# Designing a minibinder for a DUF1488 protein

This site poses a mixed chemical problem: exposed aromatic and aliphatic side chains lie among charged residues and polar backbone groups. A binder must cover the greasy parts while compensating polar groups for the water they lose. The target is a DUF1488 domain-containing protein from Paraburkholderia, and the binder is a helical miniprotein of 93 residues.

Target sequence: MPDLPYPLLSDRIVLDKDRTKTHFTAPTLTTDSSVWFSAYGFGWGYCAFALPAEVMCEGLGAADQTPRQLVLAFELGKHHLRKAIAEKQLPRTGERITLCAADL

Starting binder: MSKEEKKEKEELRKLSPEEKEKLKQELLEIFLDKLMKKIRQGRKSFKHFLKALYDELIRQGMSPKQAKKEIAKMKKSLRKEMREIIDEYFDNL

Here is the predicted structure of the unmutated complex.
Amino acid sequence: MPDLPYPLLSDRIVLDKDRTKTHFTAPTLTTDSSVWFSAYGFGWGYCAFALPAEVMCEGLGAADQTPRQLVLAFELGKHHLRKAIAEKQLPRTGERITLCAADL
Amino acid sequence: MSKEEKKEKEELRKLSPEEKEKLKQELLEIFLDKLMKKIRQGRKSFKHFLKALYDELIRQGMSPKQAKKEIAKMKKSLRKEMREIIDEYFDNL
Repeated sequence: MPDLPYPLLSDRIVLDKDRTKTHFTAPTLTTDSSVWFSAYGFGWGYCAFALPAEVMCEGLGAADQTPRQLVLAFELGKHHLRKAIAEKQLPRTGERITLCAADL
Repeated sequence: MSKEEKKEKEELRKLSPEEKEKLKQELLEIFLDKLMKKIRQGRKSFKHFLKALYDELIRQGMSPKQAKKEIAKMKKSLRKEMREIIDEYFDNL
């Protein structure tokens, strides 16, 4: 990119997590019935997560470990998940974080 | 407000709508490229971030079609959010 003609301008426009929303990718189910997803946002960053099936039941209200119930609980639990991950320390290496019921 | 910031705003207010739009587009691309530094992706560009995420979605088991759809949705959402912040700054000059 060529230099911006106003060199201080990019520093004056603040991007913070209060102004941006954390988004989730569509969930995928592993053979062990874990729910994998990634989260991203300008003020927050990027991280991959795993929710074991038992955590989906205990923490997000999945009625059982069937794919339908796991996906439903994930979709209905997005607000809860945003709150739960907002305070997590993100790994420097980008490794997937496995969430437990205590995180929720 | 600093002297530099006040002078800069005065100059920005004099820009035509076309000049403002060109500057906003340049800012959008600069901020998208800088996003990776702020979210711990090092010096990689926004395009490299999207490629890396696509590869991760494939590794997670998504089909190429589904992964491309997710990437397109992410790109659109991130650009819209950034543009709104830029527009707000210019609207409050």

Every structure and binding effect described here is computed, not measured. Each round changes the current lead, initially the starting binder, and is compared with it. Changes come in pairs, so their individual roles can only be inferred.

## Round 1

How do Glu56→Tyr and Ile85→Leu affect binding?

Prediction: They are predicted to weaken it, so the lead stays. Binder Glu56, in helix 3, forms a salt bridge with target Arg96, while Ile85, in helix 4, rests against target Leu15 and Arg19. The variant cannot be placed reliably, leaving its contacts unknown.

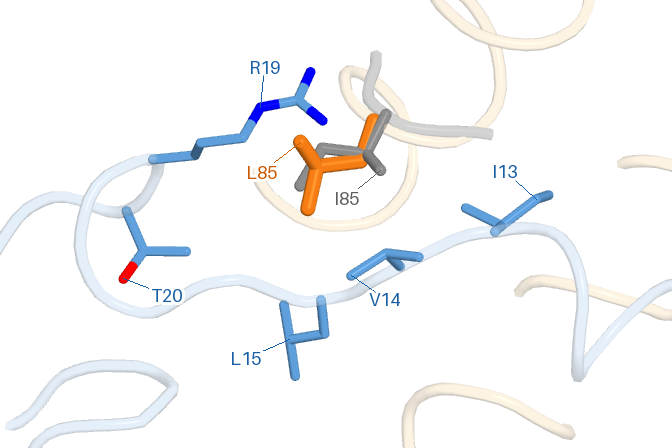
Ile85→Leu, with the old side chain gray, the new one orange, and target residues including Leu15 and Arg19 blue. Here and below, any dashes link polar atoms that lie close in one sampled model; the text counts only contacts that most of the models share.

## Round 2

What follows from Gln41→Tyr and Gln60→Leu?

Prediction: Binding is predicted to stay about level, and neither change is kept. Binder loop residue 41 gains contact with target Arg92. In helix 3, Leu60 retains target Trp36 and adds Thr28 but loses the hydrogen bond to Ser38. Gains and losses may cancel.

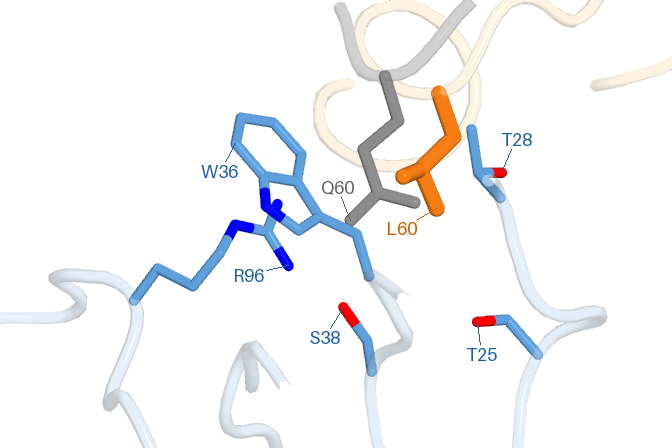
Gln60→Leu beside target Thr28, Trp36 and Ser38.

## Round 3

What do Phe31→Lys and Ile85→Val do?

Prediction: They are predicted to strengthen binding greatly, and the variant becomes the current lead. In helix 2, Phe31 only rests against target Ser10 and Ile13, whereas Lys31 hydrogen-bonds to both backbones. Its amine plausibly satisfies carbonyls that a phenyl ring cannot. The smaller Val85 merely grazes the target, while binder Arg40 gains contact with target Trp44 and Leu90.

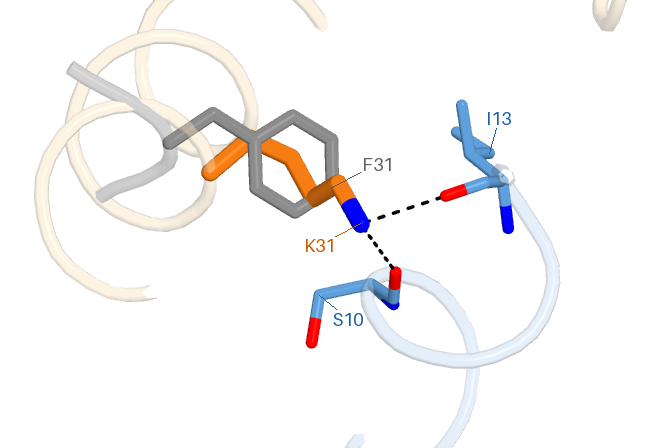
Phe31→Lys beside target Ser10 and Ile13.

## Round 4

How does the lead respond to Arg40→Tyr and Glu81→Asp?

Prediction: Weaker binding is predicted, and both are dropped. Binder loop residue Arg40 lies against target Trp44 and hydrogen-bonds along Leu90 to Arg92; tyrosine only brushes target Tyr46. In helix 4, the shorter Asp81 keeps target His23 and Phe42 but loses glutamate's bond to the Lys21 backbone. Either loss could matter.

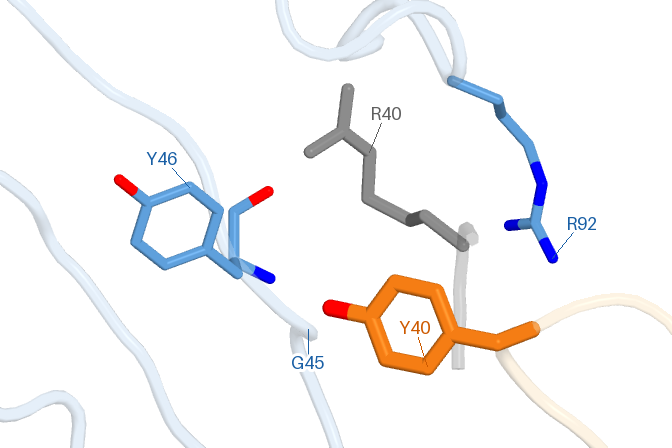
Arg40→Tyr near target Tyr46 and Arg92, with the old binder overlaid on the new pose.

## Round 5

What is the effect of Ile39→Ser and Met74→Val?

Prediction: The pair is predicted to strengthen binding and is carried forward. Binder loop residue 39 moves from target Gly45 to Gly43 and Trp44, and binder Arg40 gains a backbone-to-backbone hydrogen bond with target Gly43. Small serine may let the loops draw closer. In helix 4, Val74 keeps target Tyr40 but gives up Thr25.

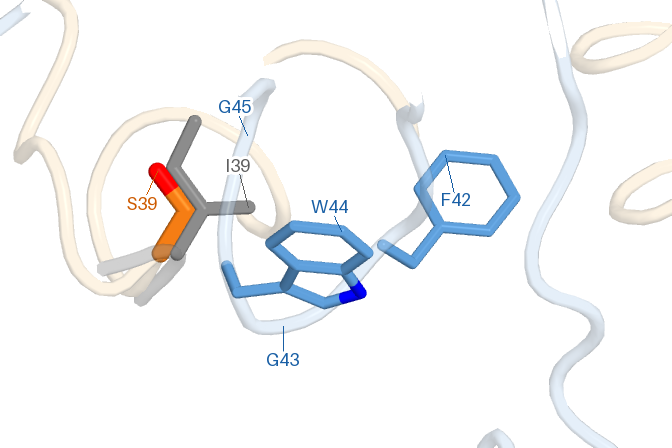
Ile39→Ser beside target Gly43, Trp44 and Gly45.

## Round 6

How do Arg40→Asn and Glu81→Arg fare?

Prediction: They are predicted to weaken binding sharply and are discarded. Binder Asn40 loses arginine's hold on target Gly43, Trp44 and Leu90. Binder Arg81 gains a salt bridge with target Asp16, but loses the bonds to target Lys21 and His23 and brings positive charge near that lysine, probably causing repulsion.

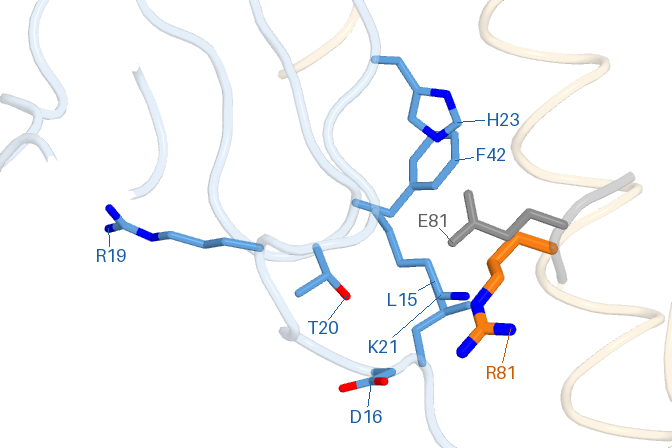
Glu81→Arg among target Asp16, Lys21, His23 and Phe42.

## Round 7

What happens with Arg40→Leu and Phe49→Leu?

Prediction: A large weakening is predicted, so the lead stands. Unlike arginine, Leu40 makes no lasting target contact. In helix 3, Phe49 spans target Tyr40, Gly45 and Tyr46, while the smaller leucine reaches only Tyr46. Both changes appear to loosen the grip on this aromatic region.

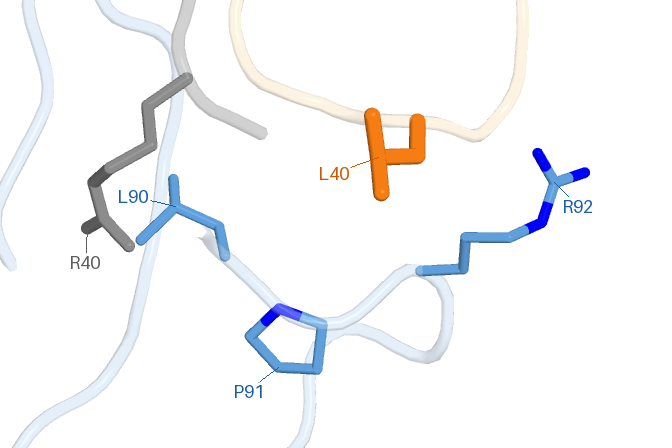
Arg40→Leu near target Leu90, Pro91 and Arg92, with the old binder overlaid on the new pose.

## Round 8

Do Leu35→Ile and Gln41→Met alter binding?

Prediction: Little difference is predicted, and the lead is retained. In helix 2, Ile35 keeps target Phe42 and adds Leu15. Binder Met41 loses the hydrogen bond to the backbone of target Tyr46 but touches both Tyr46 and Gly45, so extra packing may compensate.

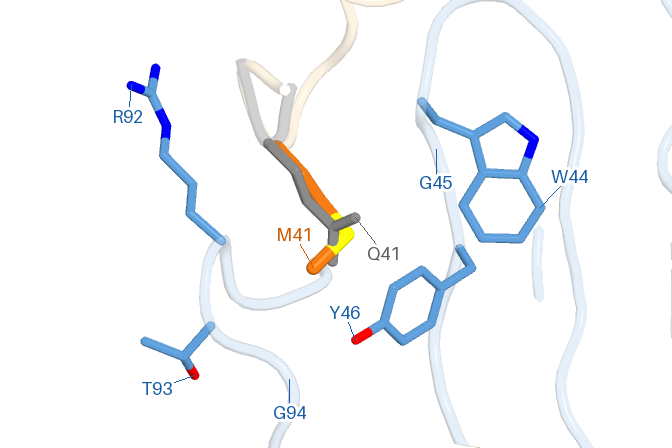
Gln41→Met beside target Gly45 and Tyr46.

## Round 9

What comes of Glu56→Asp and Gln60→Arg?

Prediction: These changes are predicted to weaken binding and are set aside. Binder Asp56 preserves the salt bridge with target Arg96, trading contact with Ala48 for a bond to Ser38. Binder Arg60 retains much of glutamine's hydrogen bonding, but loses target Ser38 and sits near Arg96, where like charges may repel.

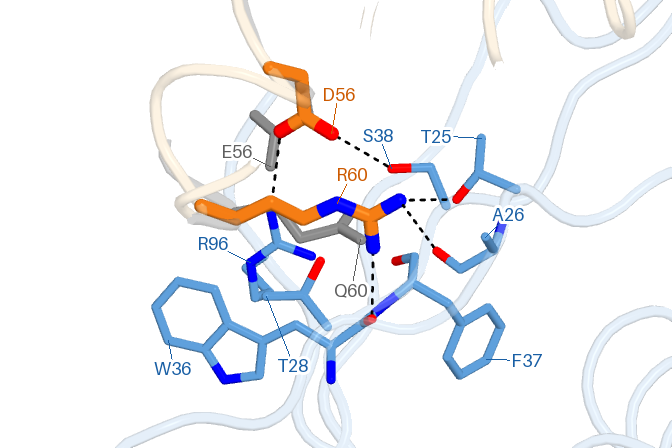
Gln60→Arg and Glu56→Asp among target Thr28, Trp36, Ser38 and Arg96.

## Round 10

How do Glu11→Tyr and Arg40→Ile compare with the lead?

Prediction: Predicted binding is essentially unchanged, and neither is adopted. In helix 1, residue 11 loses only a glancing contact with target Tyr6. Binder Ile40 gives up target Leu90 and Arg92 but keeps Trp44 and the backbone bond with Gly43, suggesting that these contacts matter more than arginine's charge.

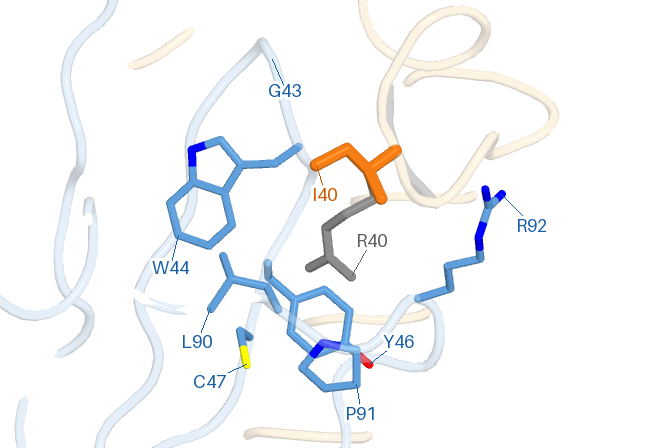
Arg40→Ile beside target Gly43, Trp44 and Leu90.

## Round 11

What results from Ala52→Phe and Met82→Lys?

Prediction: Binding is predicted to weaken greatly, so both are rejected. In helix 3, Phe52 leans on target Tyr46, which alanine scarcely reaches. In helix 4, residue 82 touches target Phe42 before and after. These contacts do not explain the drop, though burying lysine's charge could be costly.

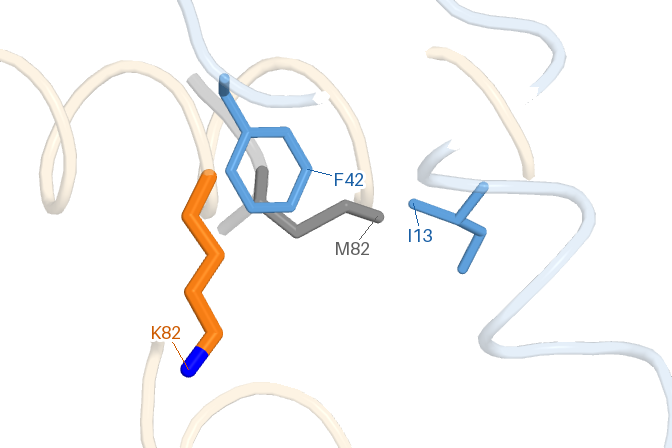
Met82→Lys beside target Ile13 and Phe42.

## Round 12

Where do Leu53→Trp and Met82→Asn leave the design?

Prediction: They are predicted to weaken binding severely, and the lead remains. Leu53, in helix 3, nestles against target Thr25, Tyr40 and Tyr46, and binder Met82 against target Phe42. No dependable arrangement emerges for the variant, so crowding by tryptophan and lost hydrophobic packing are only possibilities.

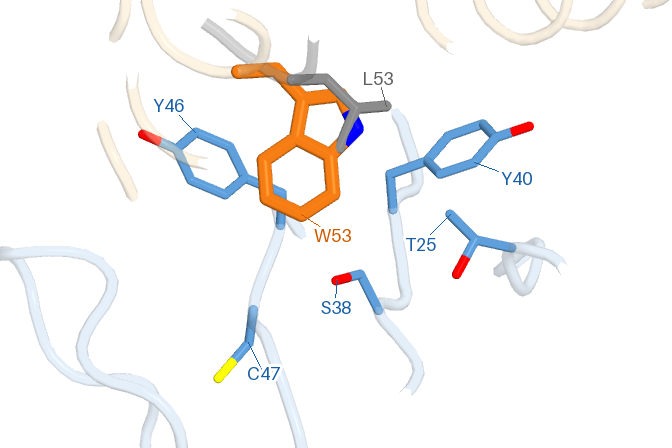
Leu53→Trp with target Thr25, Tyr40 and Tyr46.

## Round 13

What do Glu56→Phe and Glu70→Tyr bring?

Prediction: Much weaker binding is predicted, and neither is kept. Binder Phe56 still touches target Tyr46 and Ala48 but cannot form the Arg96 salt bridge. In helix 4, residue 70 switches its hydrogen bond from the backbone of target Ala26 to that of Phe24. Added aromatic packing apparently cannot replace the original polar contacts.

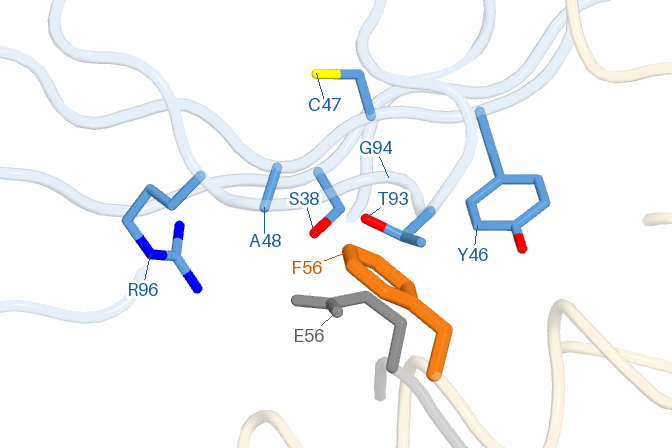
Glu56→Phe among target Tyr46, Ala48 and Arg96.

## Round 14

How does binding respond to Ser39→Gln and Glu81→Ala?

Prediction: It is predicted to weaken sharply, leaving the lead in place. Binder Gln39 loses serine's contacts with target Gly43 and Trp44, perhaps through its greater length. Binder Ala81 only skims target Leu15, forfeiting the bonds to Lys21 and His23 and the contact with Phe42.

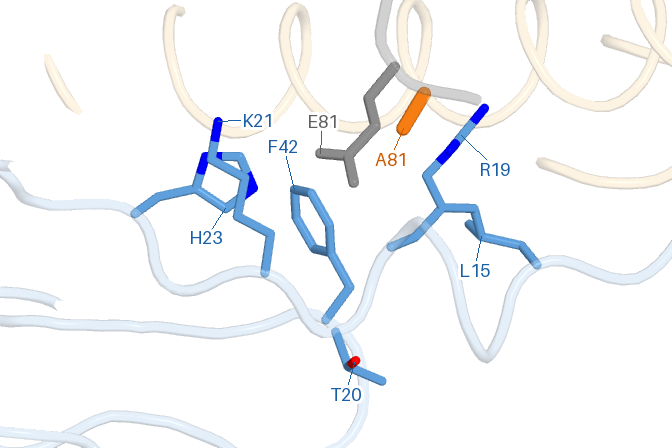
Glu81→Ala near target Leu15, Lys21, His23 and Phe42.

## Round 15

What follows from Ser77→Thr and Val85→Phe?

Prediction: Together they are predicted to strengthen binding, and both enter the current lead. The old helix 4 residues hardly reach the target. Now Thr77 meets target His23, and Phe85 covers target Leu15, Arg19 and Thr20. The larger side chains probably fill spare room, although binder helix 2 loses contact with target Pro2 and Leu4.

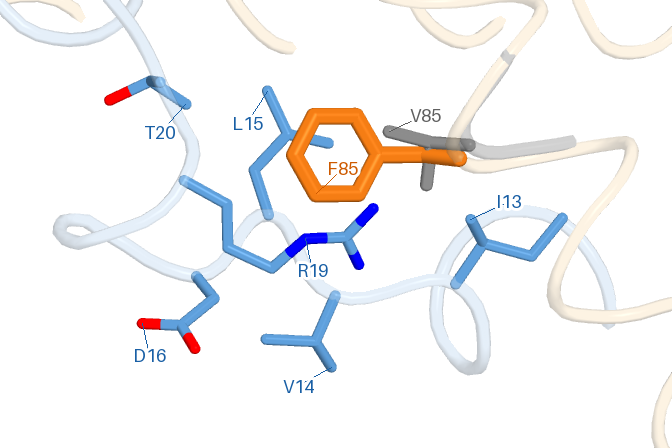
Val85→Phe beside target Leu15, Arg19 and Thr20.

## Round 16

What happens with Leu12→His and Leu57→Lys?

Prediction: The pair is predicted to weaken binding greatly and is dropped. Leu12, in helix 1, contacts target Tyr6 and Leu9, while Leu57, in helix 3, contacts target Thr25. Neither polar replacement stays engaged, and the binder shifts position, suggesting that one or both leucines help seat it.

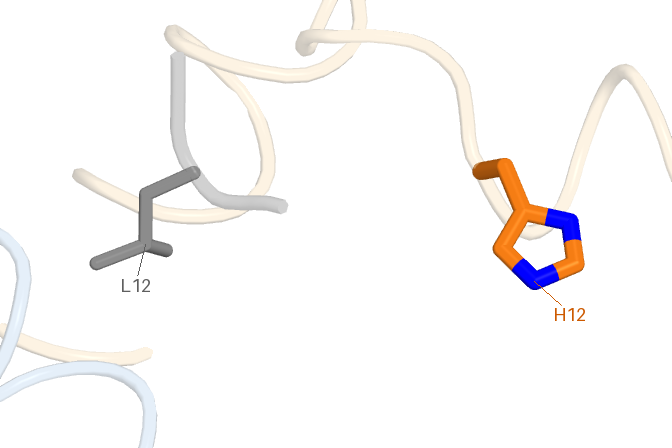
Leu12→His, with the old binder overlaid on the new pose and no target residue near enough to draw.

## Round 17

How do Glu11→Met and Gln60→Phe fare?

Prediction: They are predicted to weaken binding, so the lead holds. Binder Met11 settles against target Tyr6. Binder Phe60 touches target Trp36 and Arg96 but loses glutamine's hydrogen bonds to Ala26, Thr28, Trp36 and Ser38, a likely cost in this lead.

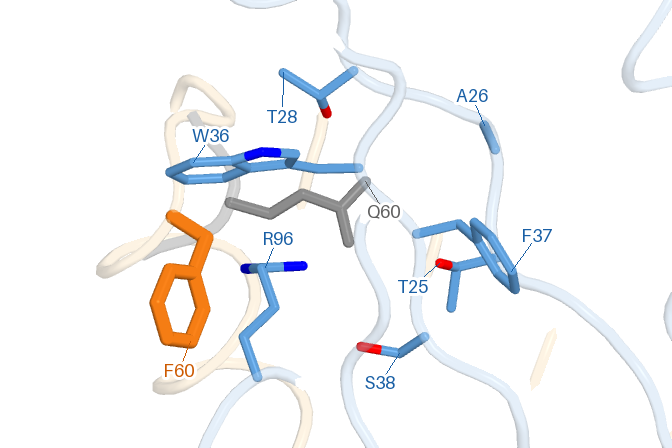
Gln60→Phe among target Ala26, Thr28, Trp36, Ser38 and Arg96.

## What this target wants

The best design overall comes from round 15 and is predicted to bind far more strongly than the start, with a confidently modelled interface. Its net changes are Phe31→Lys, Ile39→Ser, Met74→Val, Ser77→Thr and Ile85→Phe.

Final binder: MSKEEKKEKEELRKLSPEEKEKLKQELLEIKLDKLMKKSRQGRKSFKHFLKALYDELIRQGMSPKQAKKEIAKVKKTLRKEMREFIDEYFDNL

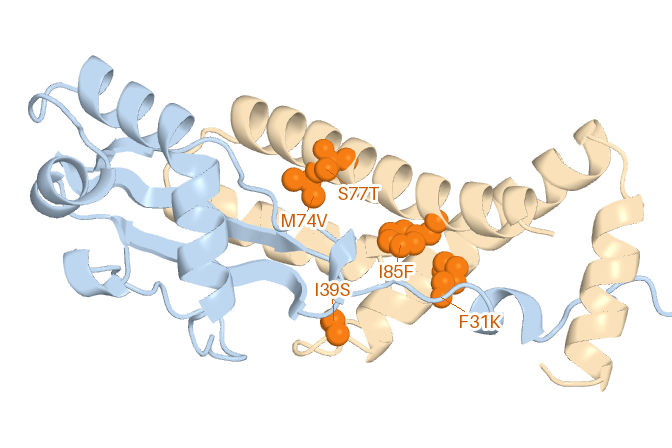
The final complex, with the target pale blue, the binder pale orange and side chains that differ from the start as orange spheres.

The predictions favor hydrophobic binder residues over the target's greasy patches: Leu12 on target Tyr6 and Leu9, Phe49 and Leu53 on target Tyr46, Met82 on target Phe42, and Phe85 on target Leu15. Compact Val74 and Thr77 accompany them.

They also favor well-placed polar groups: Lys31 for the backbone of target Ser10 and Ile13, Glu56 for target Arg96, and Glu81 for target Lys21 and His23. Binder Gln60 suits the strand around target Trp36, although leucine is tolerated in the starting design alongside Tyr41. The binder loop does best with a small serine at 39 and a residue at 40, arginine or isoleucine, that holds target Gly43 and Trp44.

With the caution that no change is tested alone, the predictions argue against polar replacements at binder positions 12, 57 and 82, aromatic rings at 56, shortened acids at 56 or 81, and positive charge beside target Lys21 or Arg96.